Client: The target is bacterial 5-hydroxyisourate hydrolase: MGYLTTHVLDTARGCPAVGLGIRLERLDDGRAESLSTMVTNDDGRLDSPLLSGAAHRAGTYQLIFSVGDYHAAIGDPNARRFLDVVVVRFRIHEADAHYHVPLLLSPYGYTTYRGS

The starting nanobody is: EVQLVESGGGVVQPGGSLRLSCAASGFTFSKYTMSWVRQAPGKGPEWVSSISGKKKVAMYADSVKGRFTISRDNSKNTLYLQMNSLRPEDTALYYCAKDGLREDNFKRSSQGTLVTVSS

Co-folded model of the target and the binder:
């Protein structure tokens, strides 16, 4: 059973990024289709996978992290001085695999990767 | 079984205010992010706002920032949306959702509450 998950960590503060908006899109022929809009919970995760079941299929996707809104909401003095939105475009090749795409976030940088 | 019951909708003039309520049962309310979603006549659903479970961290769509306030009372299992400075474009069926908006498999678990903004 395949599914897509994420986890956002605020590395500048050493804690989960709570209340951070995430949109998932699927890309077909250069057109973006919005699939979901979610907000991270108190653990910096989502309460359910971004994709699961039949919706979890091969294709090109992107996660859109509203990091500027997050930094502004927590009162970070560097909010939107550099990062406003982080877009991570990736492919799903195996419909039955788990894809974990976390974000390690600070005001001037981020790291993402395929985790497990 | 999850049950969500919205109330507080009505007809108001532009610039008016309404407070929506969502009574929740059948799950541990305080553990979950809760959202308000709206659907205008003839349009697809639109995410409005979300609030995290225990820390109550809120996020808003750009179209409602500064006008709407989401809140929750975990002791009463109730979610709220205070809507101020209402505009005709805010006219929609409003409903609450556990988690967020899933447009690819959109299914409402409630009937919602209708907000009509007109003179």
């Amino acid at each position: 059973m395949g599914y897509l998950t994420t986890h956002v960590l605020d590395t500048a503060r050493g804690c989960p990024a709570v209340g951070l908006g995430i949109r998932l899109e699927r890309l077909d022929d250069g057109r973006a289709e919005s699939l979901s809009t979610m907000v991270t919970n108190d653990d910096g995760r989502l309460d359910s996978p971004l994709l699961s079941g039949a919706a979890h299929r091969a294709g090109t996707y992107q996660l859109i992290f509203s990091v500027g809104d997050y930094h502004a909401a927590i009162g970070d003095p560097n909010a939107r001085r550099f990062l406003d939105v982080v877009v991570v475009r990736f492919r799903i090749h195996e419909a039955d695999a788990h894809y974990h795409v976390p974000l390690l976030l600070s005001p001037y940088g981020y790291t993402t990767y395929r985790g497990s | 079984e999850v049950q969500l019951v919205e109330s507080g909708g009505g007809v108001v003039q532009p610039g008016g205010s309404l407070r929506l309520s969502c009574a929740a049962s059948g799950f541990t309310f305080s553990k979950y992010t809760m959202s308000w979603v709206r659907q205008a006549p003839g349009k697809g659903p639109e995410w409005v706002s979300s609030i995290s479970g225990k820390k109550k961290v809120a996020m808003y769509a750009d179209s409602v920032k500064g006008r709407f306030t989401i809140s929750r009372d975990n002791s009463k299992n109730t979610l709220y949306l205070q809507m101020n400075s209402l505009r005709p474009e805010d006219t929609a069926l409003y409903y609450c959702a556990k988690d967020g908006l899933r447009e690819d498999n959109f299914k409402r678990s409630s009937q919602g509450t209708l907000v009509t903004v007109s003179s």

Consultant: All the structures and outcomes here come from computation, and none from laboratory measurement.

Client: The first step is S50->W. The binder's S50 rests against the target's V39. What happens?

Consultant: Computed binding goes down, so the starting design remains the running best. The tryptophan reaches the target's G19 as well as V39, but the binder's W47 loses touch with V39. The new ring may gain its place at a neighbour's expense.

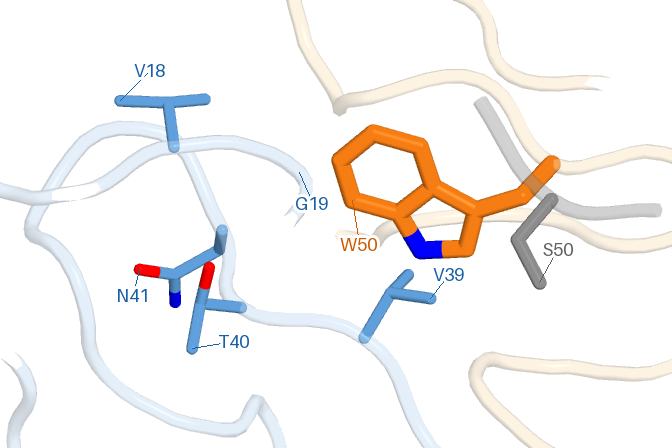
S50->W is shown with the old side chain in gray, the new one in orange, and target residues V18, G19, V39, T40 and N41 in blue. These views use one predicted model apiece and draw its polar contacts as dashes; the discussion ignores those that don't recur across predictions.

Client: What about T33->E? The binder's T33 makes a backbone hydrogen bond to the target's D47.

Consultant: This variant is predicted to bind much more weakly. It has no reliable placement on the target, so its contacts are unknown. Bringing a negative charge near D47 is a plausible cause.

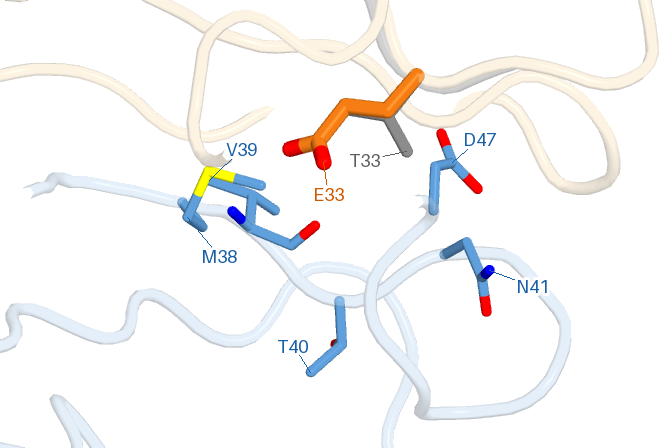
T33->E is laid onto the earlier design's pose, beside target residues M38, V39, N41 and D47.

Client: The binder's Y32 lies against the target's D47. How does Y32->K fare?

Consultant: Computed binding goes up, and K32 joins the running best. The lysine only grazes D47, so closer contact doesn't explain the gain. Its positive charge may complement the aspartate, since opposite charges attract across a gap.

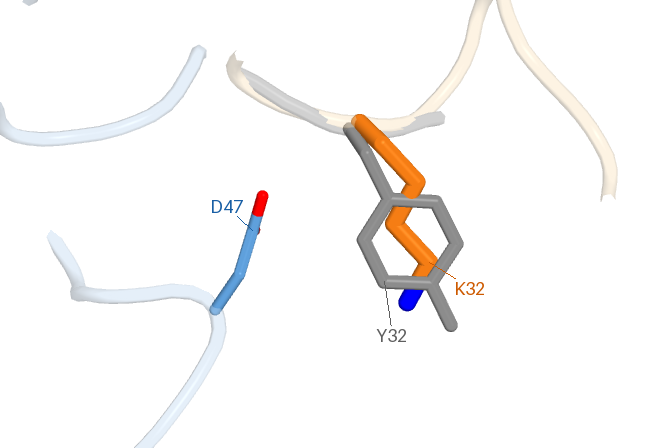
Y32->K is shown beside the target's D47.

Client: And E103->V? The binder's E103 hydrogen-bonds to the target's S34, touches S34 and L35, and pairs its backbone with that of L35.

Consultant: The prediction is weaker binding, and E103 stays. Valine makes no lasting contact with the target. Other contacts rearrange too, with the binder's L101 settling against the target's T37 while the binder's W47 leaves it. Glutamate's reach and polar tip probably help anchor this part of the loop.

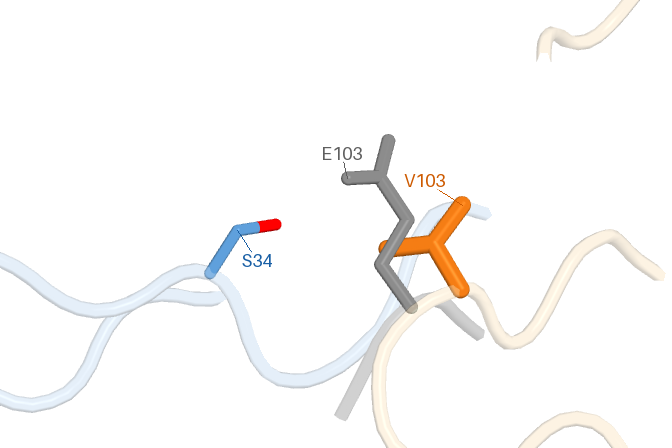
E103->V is shown near the target's S34, with the old binder laid onto the new pose.

Client: Next is R102->M. The binder's R102 touches the target's M38 and L51, and hydrogen-bonds to both the side chain and backbone of the target's S52.

Consultant: That lowers computed binding, so arginine is kept. Methionine touches the target's S36 instead. It retains a long, flexible chain but lacks the hydrogen-bond donors that likely hold arginine against the target's loop.

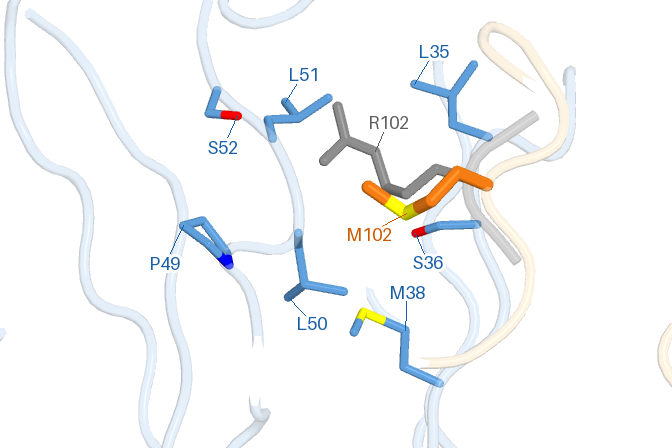
R102->M is shown among target residues S36, M38, L51 and S52.

Client: The binder's M59 contacts the target's V39 and D69. What does M59->Y do?

Consultant: Computed binding falls sharply, and M59 remains. No dependable pose emerges, so any explanation is tentative. A rigid ring may not fit where methionine can bend between the target's strand and helix.

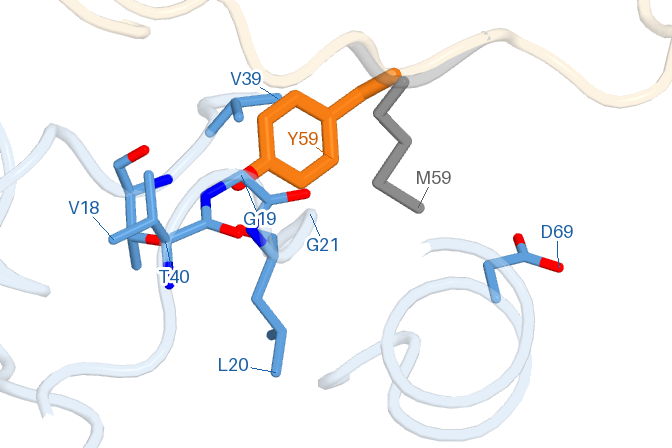
M59->Y is laid onto the earlier design's pose, near target residues G19, V39 and D69.

Client: How about G100->T? The binder's G100 only brushes the target's T37 and M38.

Consultant: It is predicted to bind more weakly than the running best. Threonine hydrogen-bonds to the T37 backbone and leans on M38, but the binder's R102 loses its contact with M38 and its hydrogen bond to the target's S52. The local gains seem not to repay disturbing the arginine.

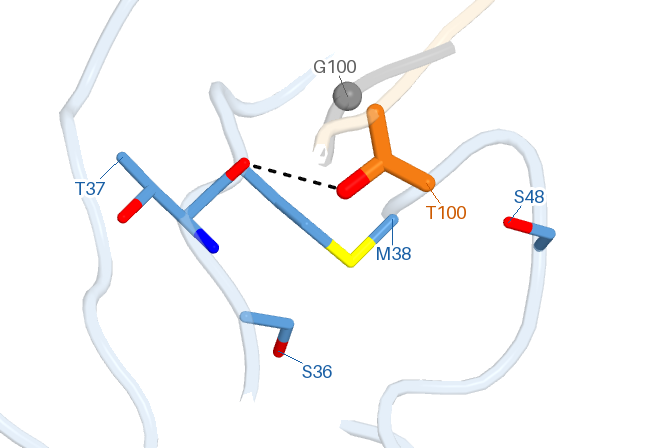
G100->T is shown with target residues S36, T37, M38 and S48.

Client: And G100->N, replacing that same lightly touching glycine?

Consultant: Here computed binding goes down a long way, and glycine stays. Asparagine lies against the target's M38, and the binder's R102 loses the same contacts as before. A side chain here may crowd its neighbours, though the contacts don't explain why asparagine costs more than threonine.

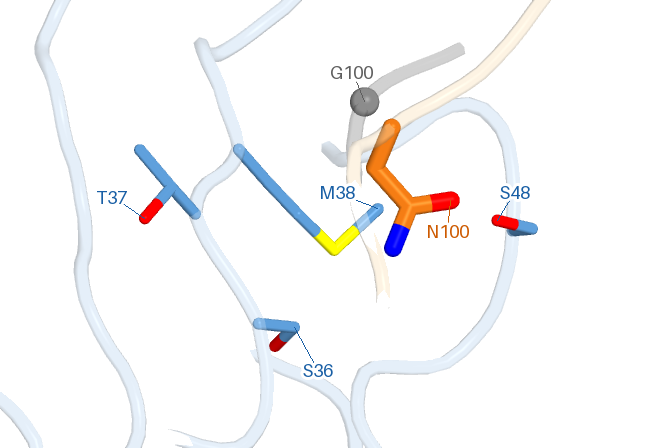
G100->N is shown with target residues S36, T37, M38 and S48.

Client: The next mutation is D99->E. The binder's D99 hydrogen-bonds to the target's S48 and sits near the like charge of the target's D47.

Consultant: The design is predicted to bind more tightly, and E99 is carried forward with K32. Glutamate keeps the S48 bond, lies along the target's M38 and D47, and hydrogen-bonds to the backbone of D47 and S48. The binder's R102 trades its bond to the target's S52 side chain for bonds to the target's S48 and L50 backbone. The like charges remain close, so the benefit probably comes from the reach of an extra methylene group.

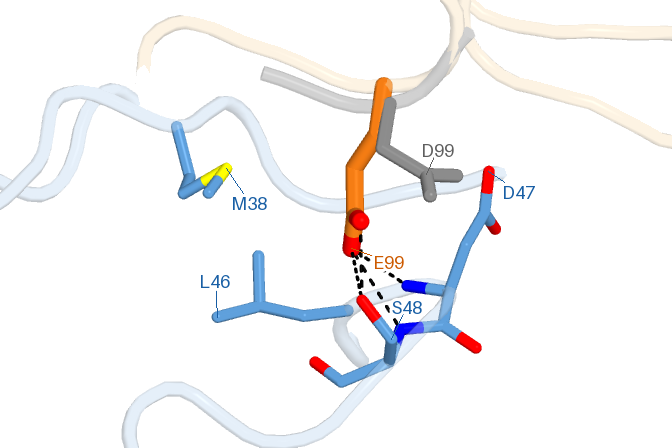
D99->E is shown with target residues M38, L46, D47 and S48.

Client: With E99 in place, what about G100->Q? The binder's glycine still just skims the target's T37 and M38.

Consultant: Computed binding drops steeply, leaving the running best unchanged. Glutamine touches M38 and hydrogen-bonds to the target's V39 backbone, but the binder's E99 loses M38 and its bond to the target's D47 backbone. Each replacement for this glycine meets M38 while a neighbour loses it, which suggests competition for that surface.

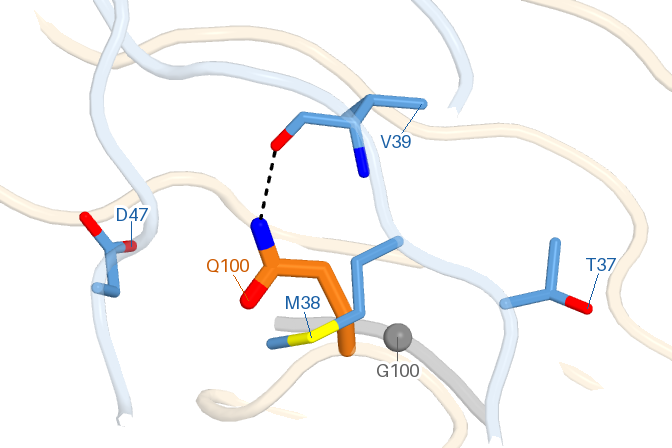
G100->Q is shown with target residues T37, M38, V39 and D47.

Client: What does S50->D do, where the binder's serine meets the target's V39?

Consultant: Predicted binding is weaker, so serine stays. Aspartate still touches V39, but the binder shifts on the target. Its M59 leaves V39 for the target's G19 and A73, while its W47 and V57 lose the target's T37 and G19, respectively. A charge may be hard to accommodate beside a nonpolar valine.

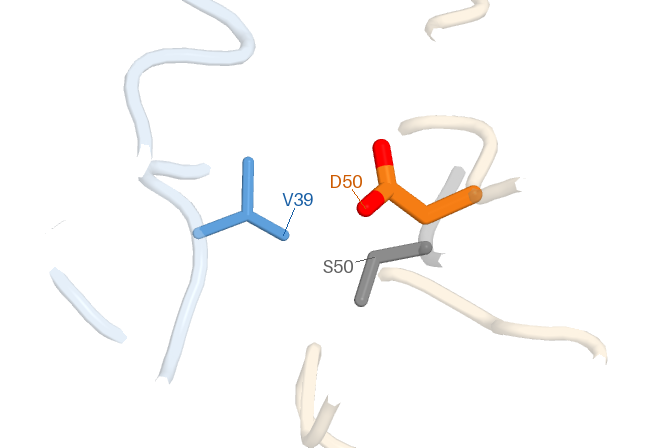
S50->D is shown beside the target's V39.

Client: And the opposite charge, S50->K, at that same contact with V39?

Consultant: It is predicted to bind far more weakly and is set aside. The binder cannot be placed with any certainty. Lysine's length and charge may both be awkward here, but there are no trustworthy contacts to confirm that.

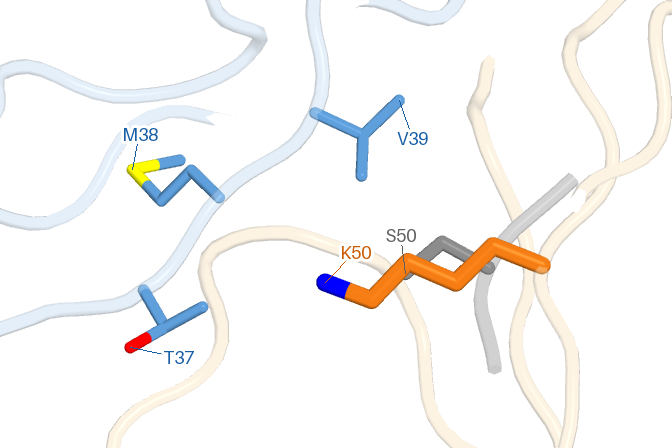
S50->K is shown with target residues T37, M38 and V39.

Client: S50->F swaps the serine touching V39 for a nonpolar ring. How does that compare?

Consultant: Computed binding goes down heavily, and S50 is retained. Phenylalanine touches the target's V39, but the binder's M59 loses that residue and its V57 loses the target's G19. The ring seems to unsettle its neighbours. Size alone can't account for the extent, because the larger tryptophan costs less in its own step.

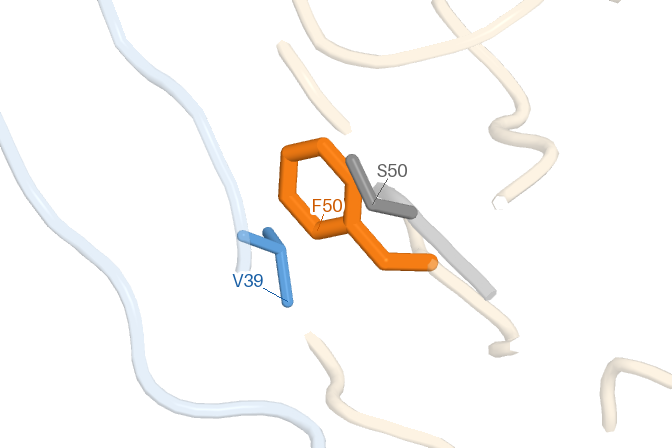
S50->F is shown beside the target's V39.

Client: K32->Y restores the binder's original residue, where lysine makes only glancing contact with the target's D47. What follows?

Consultant: The reversal is predicted to bind more weakly, so K32 stays. Tyrosine regains its fuller contact with D47. This agrees with the earlier comparison, now with E99 present, and suggests that charge matters more here than contact area.

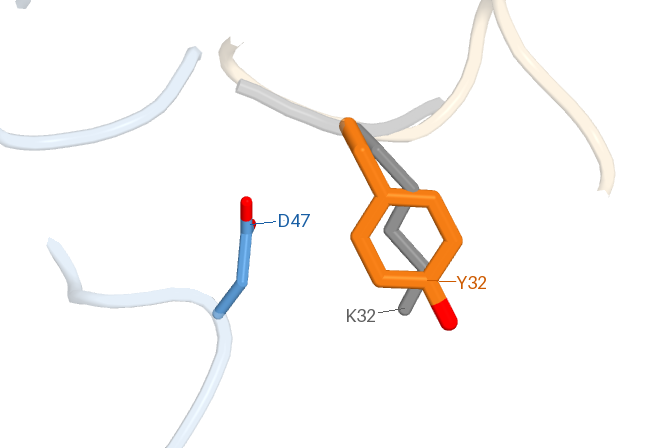
K32->Y is shown beside the target's D47.

Client: What about L101->W? The binder's L101 hydrogen-bonds to the target's T37, backbone to backbone.

Consultant: There is a large fall in computed binding, and leucine is kept. The backbone bond survives, but the binder's E99 loses its contact with the target's M38 and its bond to the target's D47 backbone, and moves away from D47's charge. The bulky ring may reshape the loop enough to pull E99 out of position.

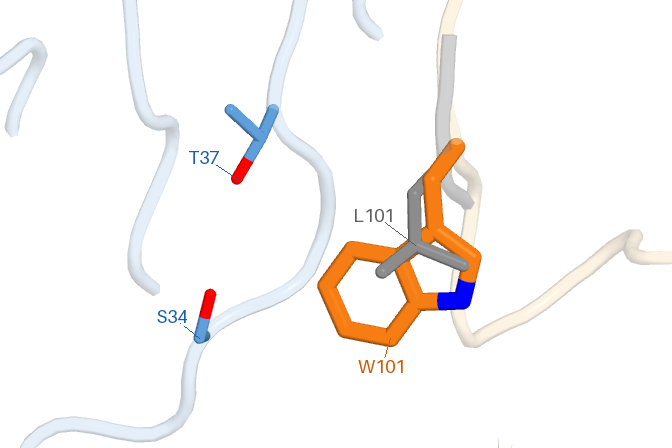
L101->W is shown with target residues S34 and T37.

Client: The binder's own S52 hydrogen-bonds to the target's D42. How does S52->T do?

Consultant: Computed binding rises, and T52 enters the running best. Threonine keeps the D42 bond and also touches the target's V18 and N41. Its added methyl group probably fills a little spare room while the hydroxyl goes on doing the same job.

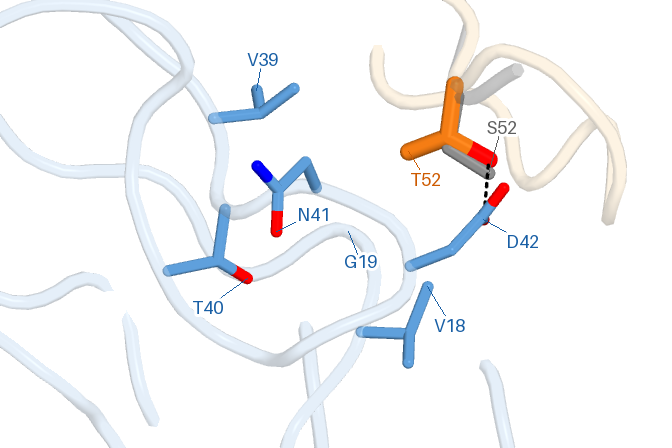
S52->T is shown with target residues V18, G19, N41 and D42.

Client: And S50->I, with the binder's serine still resting on the target's V39?

Consultant: This one is predicted to bind much more weakly and is not kept. Isoleucine touches the target's M38 and V39. Elsewhere, like charges separate: the binder's D62 from the target's D69, and the binder's K65 from the target's R80. Those changes look harmless or helpful, so the contacts don't explain the loss.

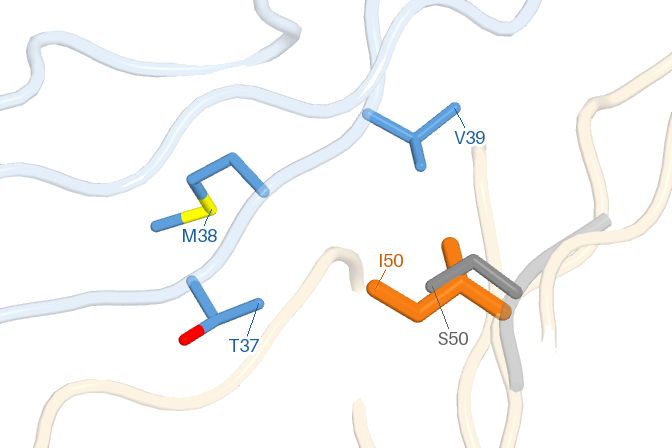
S50->I is shown with target residues T37, M38 and V39.

Client: Which design comes out best overall?

Consultant: The one carrying Y32->K/S52->T/D99->E. It is predicted to bind far more tightly than the start, and its interface is modelled with confidence. Its sequence is: EVQLVESGGGVVQPGGSLRLSCAASGFTFSKKTMSWVRQAPGKGPEWVSSITGKKKVAMYADSVKGRFTISRDNSKNTLYLQMNSLRPEDTALYYCAKEGLREDNFKRSSQGTLVTVSS

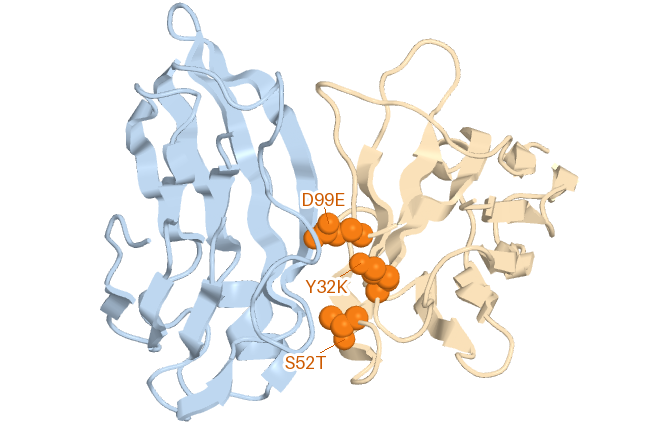
The whole final complex is shown with the target in pale blue, the binder in pale orange and the side chains of Y32->K/S52->T/D99->E as orange spheres.

Client: So what does this target want from a binder?

Consultant: Around the target's D47 and S48, the predictions favor a positive lysine at binder position 32 and a glutamate at 99, long enough to reach the target's backbone. They favor arginine at 102 to donate hydrogen bonds to the same loop. At binder position 52 they favor threonine, which bonds to the target's D42 and fits against V18 and N41.

Along the target's strand, the binder's L101 and E103 pair with the backbone of T37 and L35, with leucine preferred to tryptophan and glutamate to valine. The binder's flexible M59 spans the target's V39 and D69. The binder's W47, K54, K55 and V57 also make contact, and its K65 forms a salt bridge with D69, though no step tests those positions.

The predictions favor keeping the binder's S50 and G100 small, and avoiding glutamate at 33 and tyrosine at 59. Above all, they favor modest changes that preserve neighbouring interactions over side chains that gain a contact by displacing another.